# Fitting a nanobody to the strands of CheW

An exposed stretch of β-strands poses a mixed chemical problem: backbone groups need hydrogen bonds, hydrophobic side chains favor burial, and neighboring charges resist losing their water. Our target, the chemotaxis protein CheW from Bacteroidota, presents such a surface to a nanobody. All structures here are predicted, and every effect on binding is computed from them rather than measured.

Target sequence: MENQKTVEINSYLIFKIGEEEFAAHASKVQRILELQPITTIPKAQKYMKGVINLMGKVLPVIDARSKMGLPEKEPDNNTCIIVLEIKKGLRVVETGIIVDSVQSVIEIQKQEIQDPPALGVEVNTDFIHGLVKQDDKFIMILDVDNVFSTEEVVKLKEVSEDEPIEEVEKVHED

Starting nanobody: QVQLVESGGGLVQVGGSLRLSCVVSGSISSVFEIGWYRQAPGKRREMVADIVVNGNINYAGSVKGRFTISRDNAKKTSYLQMNNVKPEDTGVYYCRLMLSGAYWGQGTQVTVSS

Modelled complex:
Amino acid sequence: MENQKTVEINSYLIFKIGEEEFAAHASKVQRILELQPITTIPKAQKYMKGVINLMGKVLPVIDARSKMGLPEKEPDNNTCIIVLEIKKGLRVVETGIIVDSVQSVIEIQKQEIQDPPALGVEVNTDFIHGLVKQDDKFIMILDVDNVFSTEEVVKLKEVSEDEPIEEVEKVHED
Amino acid sequence: QVQLVESGGGLVQVGGSLRLSCVVSGSISSVFEIGWYRQAPGKRREMVADIVVNGNINYAGSVKGRFTISRDNAKKTSYLQMNNVKPEDTGVYYCRLMLSGAYWGQGTQVTVSS
């Protein structure tokens, strides 16, 4: 139907959470936002910071440090939100991920990508597409669609109000 | 240190054209999310156009069809081609690079005269 943008098929956004560098394929990154006030949601999971208004759309926002079990960090000038598109089965949802910094967009060729490691860290490896060495550092390439479980994606979609909610809908849109 | 410098502003007659440029310098490998914003006197700064990370291009409704944003990654430069300008296009135009935080240029004045 509509043509896709010409995004380089090997372009990746590089960002940091804690001391580690991660990469996400540019096609999964909708945009990068400055950190802005977040409206909290009562009874949300600890890593769910809340929601923001993105161009009239409710965008759930996740704290990547909390999701990974890292200590919270006060935001600084480098802190930003990466908006990702996640596809899990038939569900498509957008979510914002608070990260410590965004470094660059680089080109990574398929032959540079090593298989996921046999995992010296405590790893659920389903979210790792691969690893690439750039000079003296390693970058962990995410499989963005597997960063969240099916259950988590359902909750993200419910927060964005894209799906009928079993919760009582007291608030009428009109 | 990342710096953005806009140029190409000035006086333009209604219906005319201008081309703005934004050159990004400093320790940065490429420019992938870059946009143009403007601020008219007494108004808030508003988005005019941007190219986001996945390559999508967005325009404010007030400029769609008249303005075209582009970028040249090799030159680390973004362009805003302004055609068929209107008095309401008057303002200071800023480019914005989004990485870890937003980087803004100093702005370039565009004044549309009748």

Numbering runs sequentially along each chain, without an antibody scheme. Residues belong to the binder unless assigned to CheW or the target. Each round modifies the current lead, the best design so far.

## The CDR loops against the target strands

Problem 1. Suppose Asn56Asp+Ser100Phe is introduced into the starting nanobody. What happens to its binding?

Solution. It probably weakens greatly, so the starting design stays. In CDR3, Ser100 hydrogen-bonds to the backbone of target Asn78 and Val102, while Asn56 in CDR2 only grazes target Lys5. The variant cannot be placed reliably, leaving its contacts unknown. A bulky ring without a hydroxyl may suit that backbone poorly, but either replacement could be responsible.

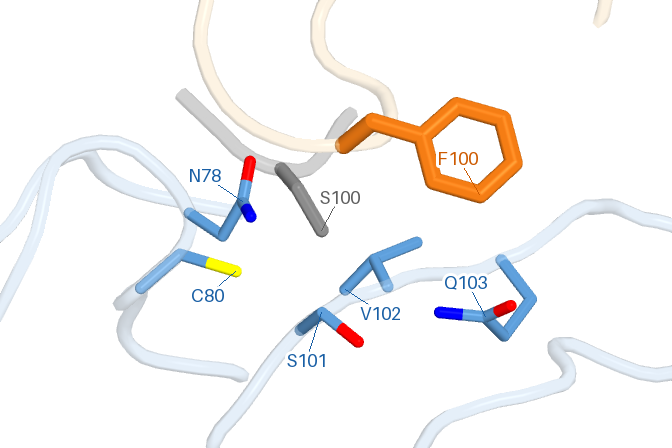
Ser100Phe near target Asn78, Ser101 and Val102, with the old side chain gray, the new one orange and target residues blue. Here and below, any dashes link polar atoms that lie close in one sampled model; only those that persist from model to model count as bonds in the text.

Problem 2. Is the Glu33Gln+Val52Leu+Asn56Arg variant a stronger binder than the current lead?

Solution. Yes, it is predicted to be much stronger and becomes the current lead. Gln33 in CDR1 sheds a charge but keeps the hydrogen bond to target Ile32's backbone. Leu52 in CDR2 lies against target Val29 and Arg31, and the long Arg56 hydrogen-bonds to target Gln30.

The binder also shifts: Val53 loses its packing, Phe32 gains target Ala26 and Val29, and Arg96 forms a salt bridge with target Glu34. No single replacement can claim the credit.

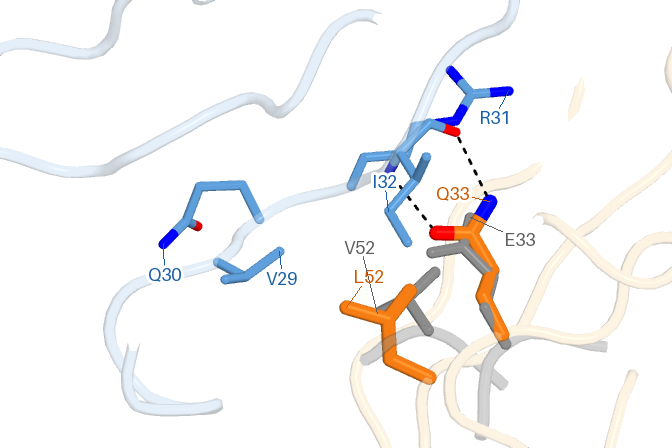
Glu33Gln+Val52Leu beside target Val29, Gln30, Arg31 and Ile32.

Problem 3. Gain, loss or no change from Asp50Thr+Gly101Arg?

Solution. A predicted loss, so neither is kept. Asp50 in CDR2 forms a salt bridge with target Arg31, whereas neutral Thr50 finds no lasting partner. Position 101 only skims target Asn78 as either glycine or arginine, making the lost charge pair the likelier cause.

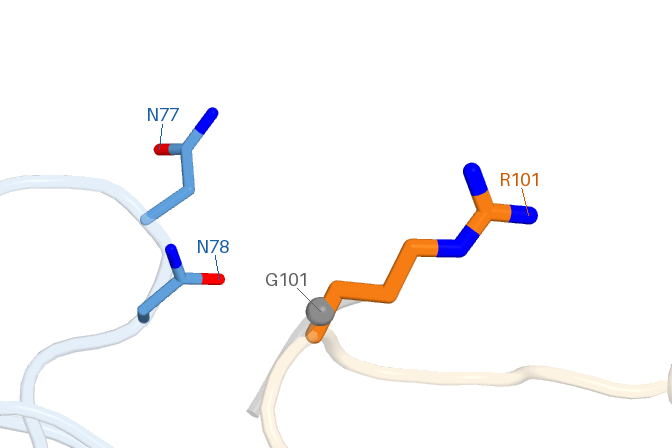
Gly101Arg near target Asn77 and Asn78.

## Around target Ala26

Problem 4. Compare the Asn54Ser variant with the current lead: which binds more tightly?

Solution. The variant does, by prediction, and Ser54 is carried forward. Asn54 in CDR2 merely brushes Ala26 and Ser27 in a target helix, while serine settles against that alanine. The shorter side chain probably fits this spot more easily.

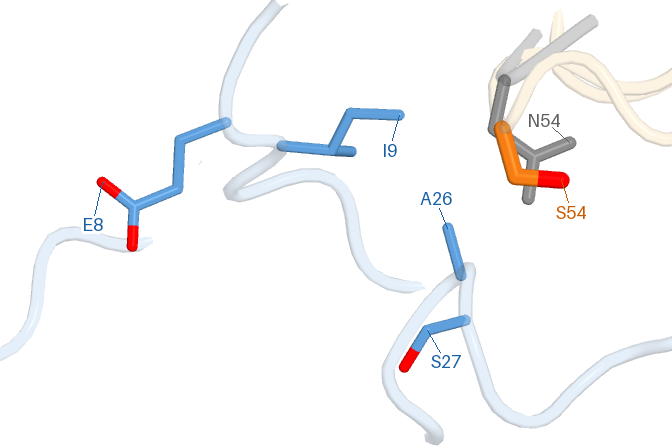
Asn54Ser beside target Ala26 and Ser27.

Problem 5. Would swapping the current lead for Phe32Leu+Val53Asn+Met98Val improve our hit?

Solution. No, it is a large computed setback, and the lead stands. Phe32 spans a hydrophobic patch of target Leu13, Ala26, Val29, Ile32 and Val105; leucine misses the target's Ala26 and Val29. Shortening Met98 keeps target Ile32 but gives up target Leu33, and Leu52 leaves target Arg31. Position 53 stays peripheral. Thinner packing plausibly explains the result.

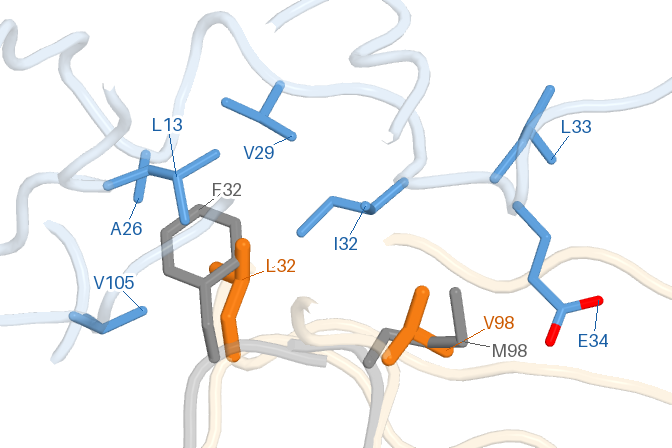
Phe32Leu+Met98Val among target Leu13, Ala26, Val29, Ile32, Leu33 and Val105.

Problem 6. Which better describes Leu52Phe+Ser54Lys+Asn58Asp: stronger than the current lead, or weaker?

Solution. Far weaker in the model, so it is set aside. Asp58 gains a salt bridge with target Arg31, but Phe52 loses target Val29 and Gln30, and Lys54 leaves target Ala26. The binder shifts, bringing Arg56 near the like charge of target Arg31 and costing CDR3 contacts with target Leu33 and Asn78. The new charge pair apparently cannot repay all this.

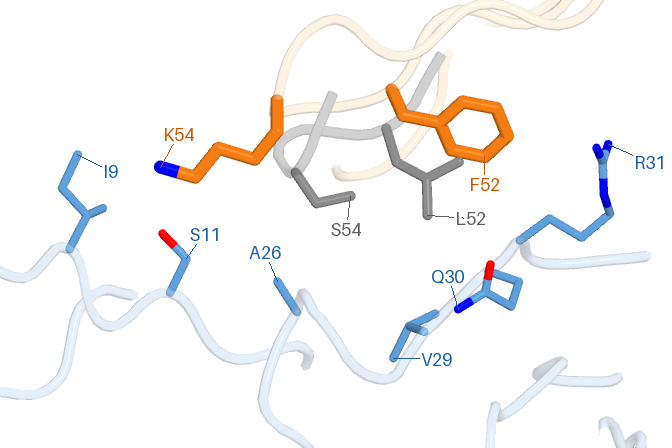
Leu52Phe+Ser54Lys near target Ala26, Val29, Gln30 and Arg31.

Problem 7. Suppose Val53Ile+Ser54Thr is introduced. What happens to binding?

Solution. It likely improves, and this variant becomes the current lead. Thr54 rests on target Ala26 as serine does, while Ile53 adds only a glancing contact with target Val7. Each side chain grows by one carbon and may fill space better, but the contacts do not clearly explain the gain.

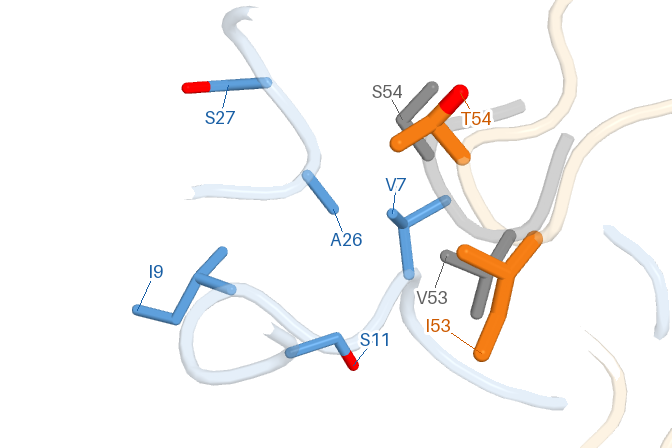
Val53Ile+Ser54Thr near target Val7, Ser11 and Ala26.

## Target Arg31, Glu34 and their surroundings

Problem 8. Is Asp50Lys+Arg96His a stronger binder than the current lead?

Solution. No, it is predicted to be much weaker and is dropped. In the lead, Asp50 pairs with target Arg31 and Arg96 with target Glu34. Lysine reverses the first binder charge, and histidine largely removes the second. Both bridges probably fail, although the variant has no trustworthy pose to inspect.

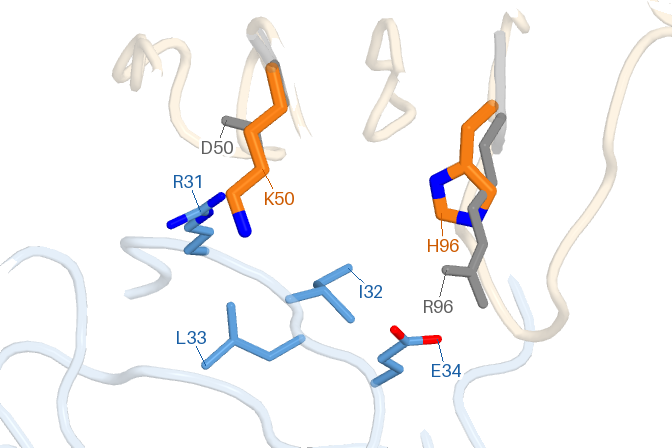
Asp50Lys+Arg96His laid onto the earlier design's pose, beside target Arg31 and Glu34.

Problem 9. Gain, loss or no change from Phe32Ser+Asp50Ser+Arg96Tyr?

Solution. A large modelled loss, leaving the lead unchanged. The nanobody sits differently, with Ser32 bonding to target Ile32's backbone, Tyr96 against target Val105 and Ser50 without a steady partner. Both salt bridges and most of Phe32's packing vanish together, so their costs cannot be separated.

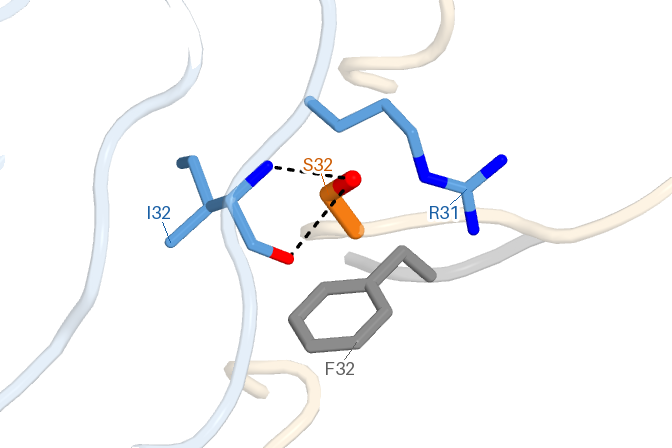
Phe32Ser near target Arg31 and Ile32, with the old binder laid onto the new pose.

Problem 10. Which binds more tightly, Asp50Gln+Ser100Tyr or the current lead?

Solution. The lead does, by a wide predicted margin, and it stays. Glutamine lacks the charge that pairs with target Arg31. Tyrosine has a hydroxyl, but probably holds it too far out to copy serine's bonds to the target backbone. With no reliable placement for the variant, both explanations remain inferences.

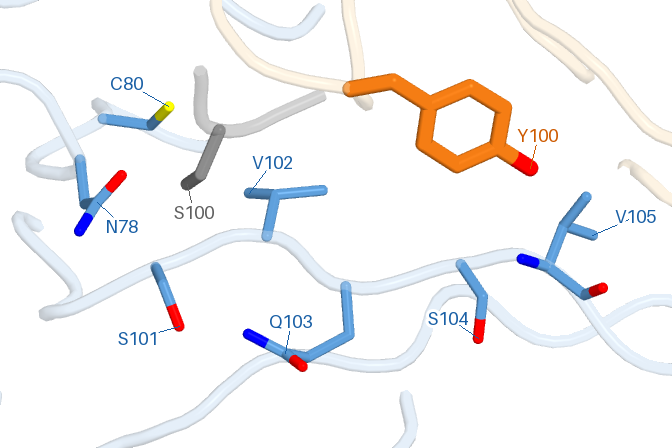
Ser100Tyr laid onto the earlier design's pose, near target Asn78, Ser101 and Val102.

Problem 11. Would adopting Gln33Glu+Leu52Ala+Thr54Asn improve our hit?

Solution. No, a major setback is expected, and none is kept. Glu33 loses the backbone bond to target Ile32, although glutamate makes it in the starting design, so context seems to matter. Ala52 hardly reaches target Val29 and Gln30, and Asn54 only grazes target Ala26. Ile53 gains target Val105, but Phe32 loses target Leu13 and Asn58 loses target Arg31, suggesting a generally looser fit.

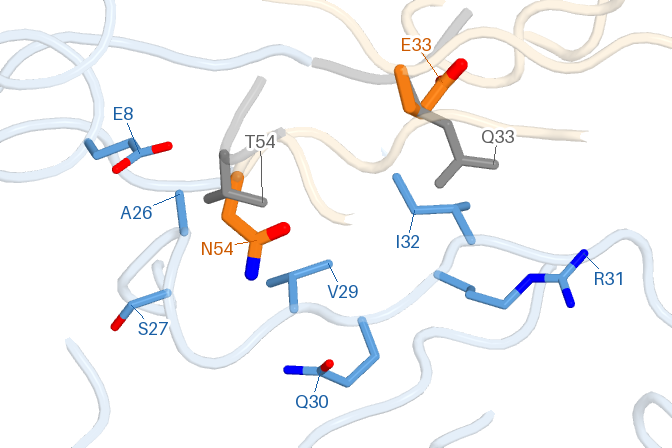
Gln33Glu+Thr54Asn near target Ala26, Ser27, Arg31 and Ile32.

## The strand around target Val102 and Val105

Problem 12. Is Ser30Phe+Phe32Val+Ser100Asp better described as stronger or weaker than the current lead?

Solution. Much weaker by prediction, so the lead holds. Phe30 gains packing against target Val105 and Glu107, but Val32 retains only target Val105 from the hydrophobic patch. Asp100 keeps the main-chain bond to target Val102 while losing serine's side-chain bonds. A new backbone bond from Gly101 to target Asn78 apparently does not make up the difference.

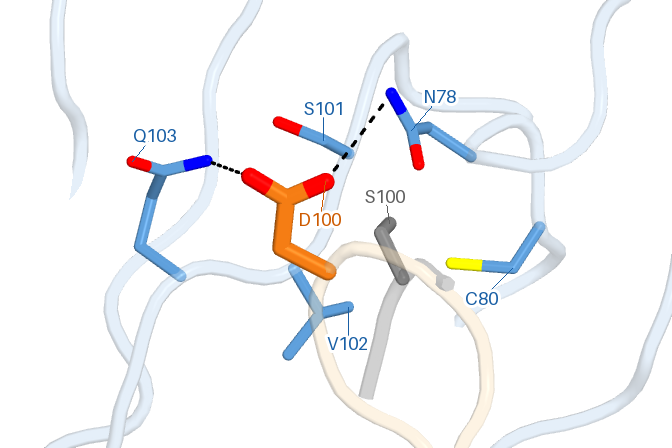
Ser100Asp beside target Asn78, Ser101 and Val102.

## Target Gln30 and the neighboring strands

Problem 13. Suppose Arg56Lys is introduced. What happens to binding?

Solution. Probably little changes, and Arg56 stays. Lysine still lies against target Gln30 but drops the hydrogen bond. That bond seems dispensable when a long, positive side chain preserves the packing.

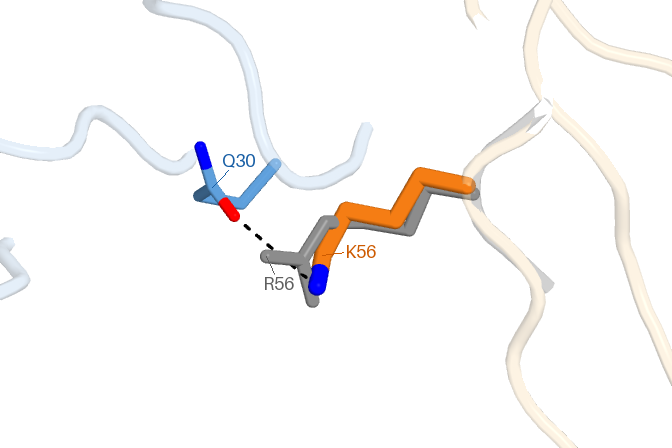
Arg56Lys beside target Gln30.

Problem 14. Is Phe32Val+Ser100Gly a stronger binder than the current lead?

Solution. No, it is computed to be weaker and is not retained. Val32 touches target Leu13, Ser104 and Val105 but misses target Ala26, Val29 and Ile32. Gly100 keeps only the main-chain bond to target Val102, and Leu52 and Met98 lose some packing. The missing ring, the missing hydroxyl or both may be responsible.

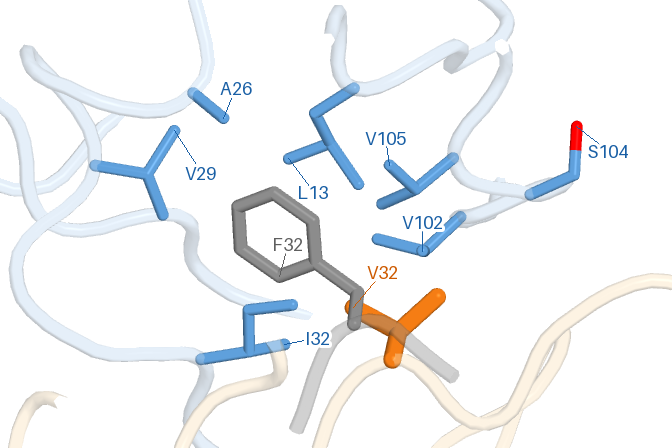
Phe32Val among target Leu13, Ala26, Val29, Ile32, Ser104 and Val105.

Problem 15. Gain, loss or no change from Gln33Asp+Asp50Glu+Arg56Phe?

Solution. A large predicted loss, so the lead remains. No dependable pose emerges. Aspartate may fail to bond to target Ile32's backbone, glutamate may be too long for the bridge to target Arg31, and phenylalanine offers target Gln30 no polar group. Their individual effects are unresolved.

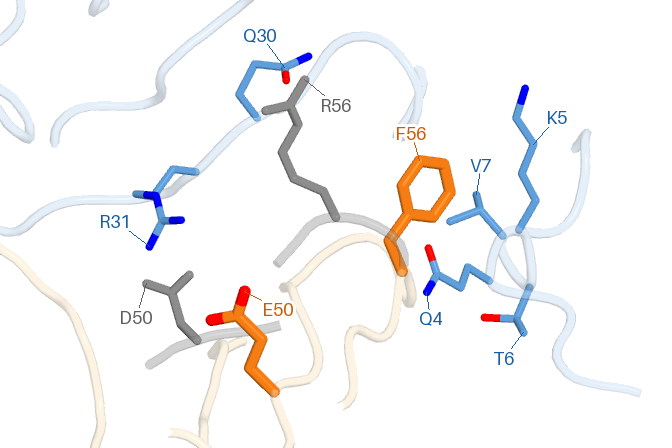
Asp50Glu+Arg56Phe near target Lys5, Gln30 and Arg31.

## The whole interface

The best design comes from round 7 and is predicted to bind far better than the start. Altogether it carries Glu33Gln+Val52Leu+Val53Ile+Asn54Thr+Asn56Arg, and its interface is modelled with confidence.

Final nanobody: QVQLVESGGGLVQVGGSLRLSCVVSGSISSVFQIGWYRQAPGKRREMVADILITGRINYAGSVKGRFTISRDNAKKTSYLQMNNVKPEDTGVYYCRLMLSGAYWGQGTQVTVSS

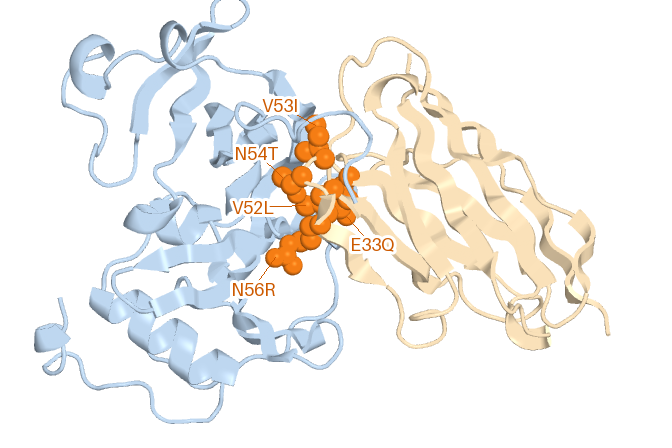
The final complex, with CheW pale blue, the nanobody pale orange and side chains that differ from the start as orange spheres.

The predictions favor broad hydrophobic packing: an aromatic Phe32 across the patch around target Val29 and Val105, Leu52 along target Val29 to Arg31, and Met98 over target Ile32 and Leu33. They also favor complementary charges, with Asp50 facing target Arg31 and Arg96 facing target Glu34, while neutral Gln33 and small Ser100 hydrogen-bond to the target backbone. Position 54 suits a small hydroxyl-bearing residue beside target Ala26, and position 56 accepts arginine or lysine against target Gln30.

The same predictions argue against shrinking positions 32, 52 or 98, removing the charges at 50 and 96, or placing a ring at 100. These warnings come from combined replacements, so each is less certain for any one position.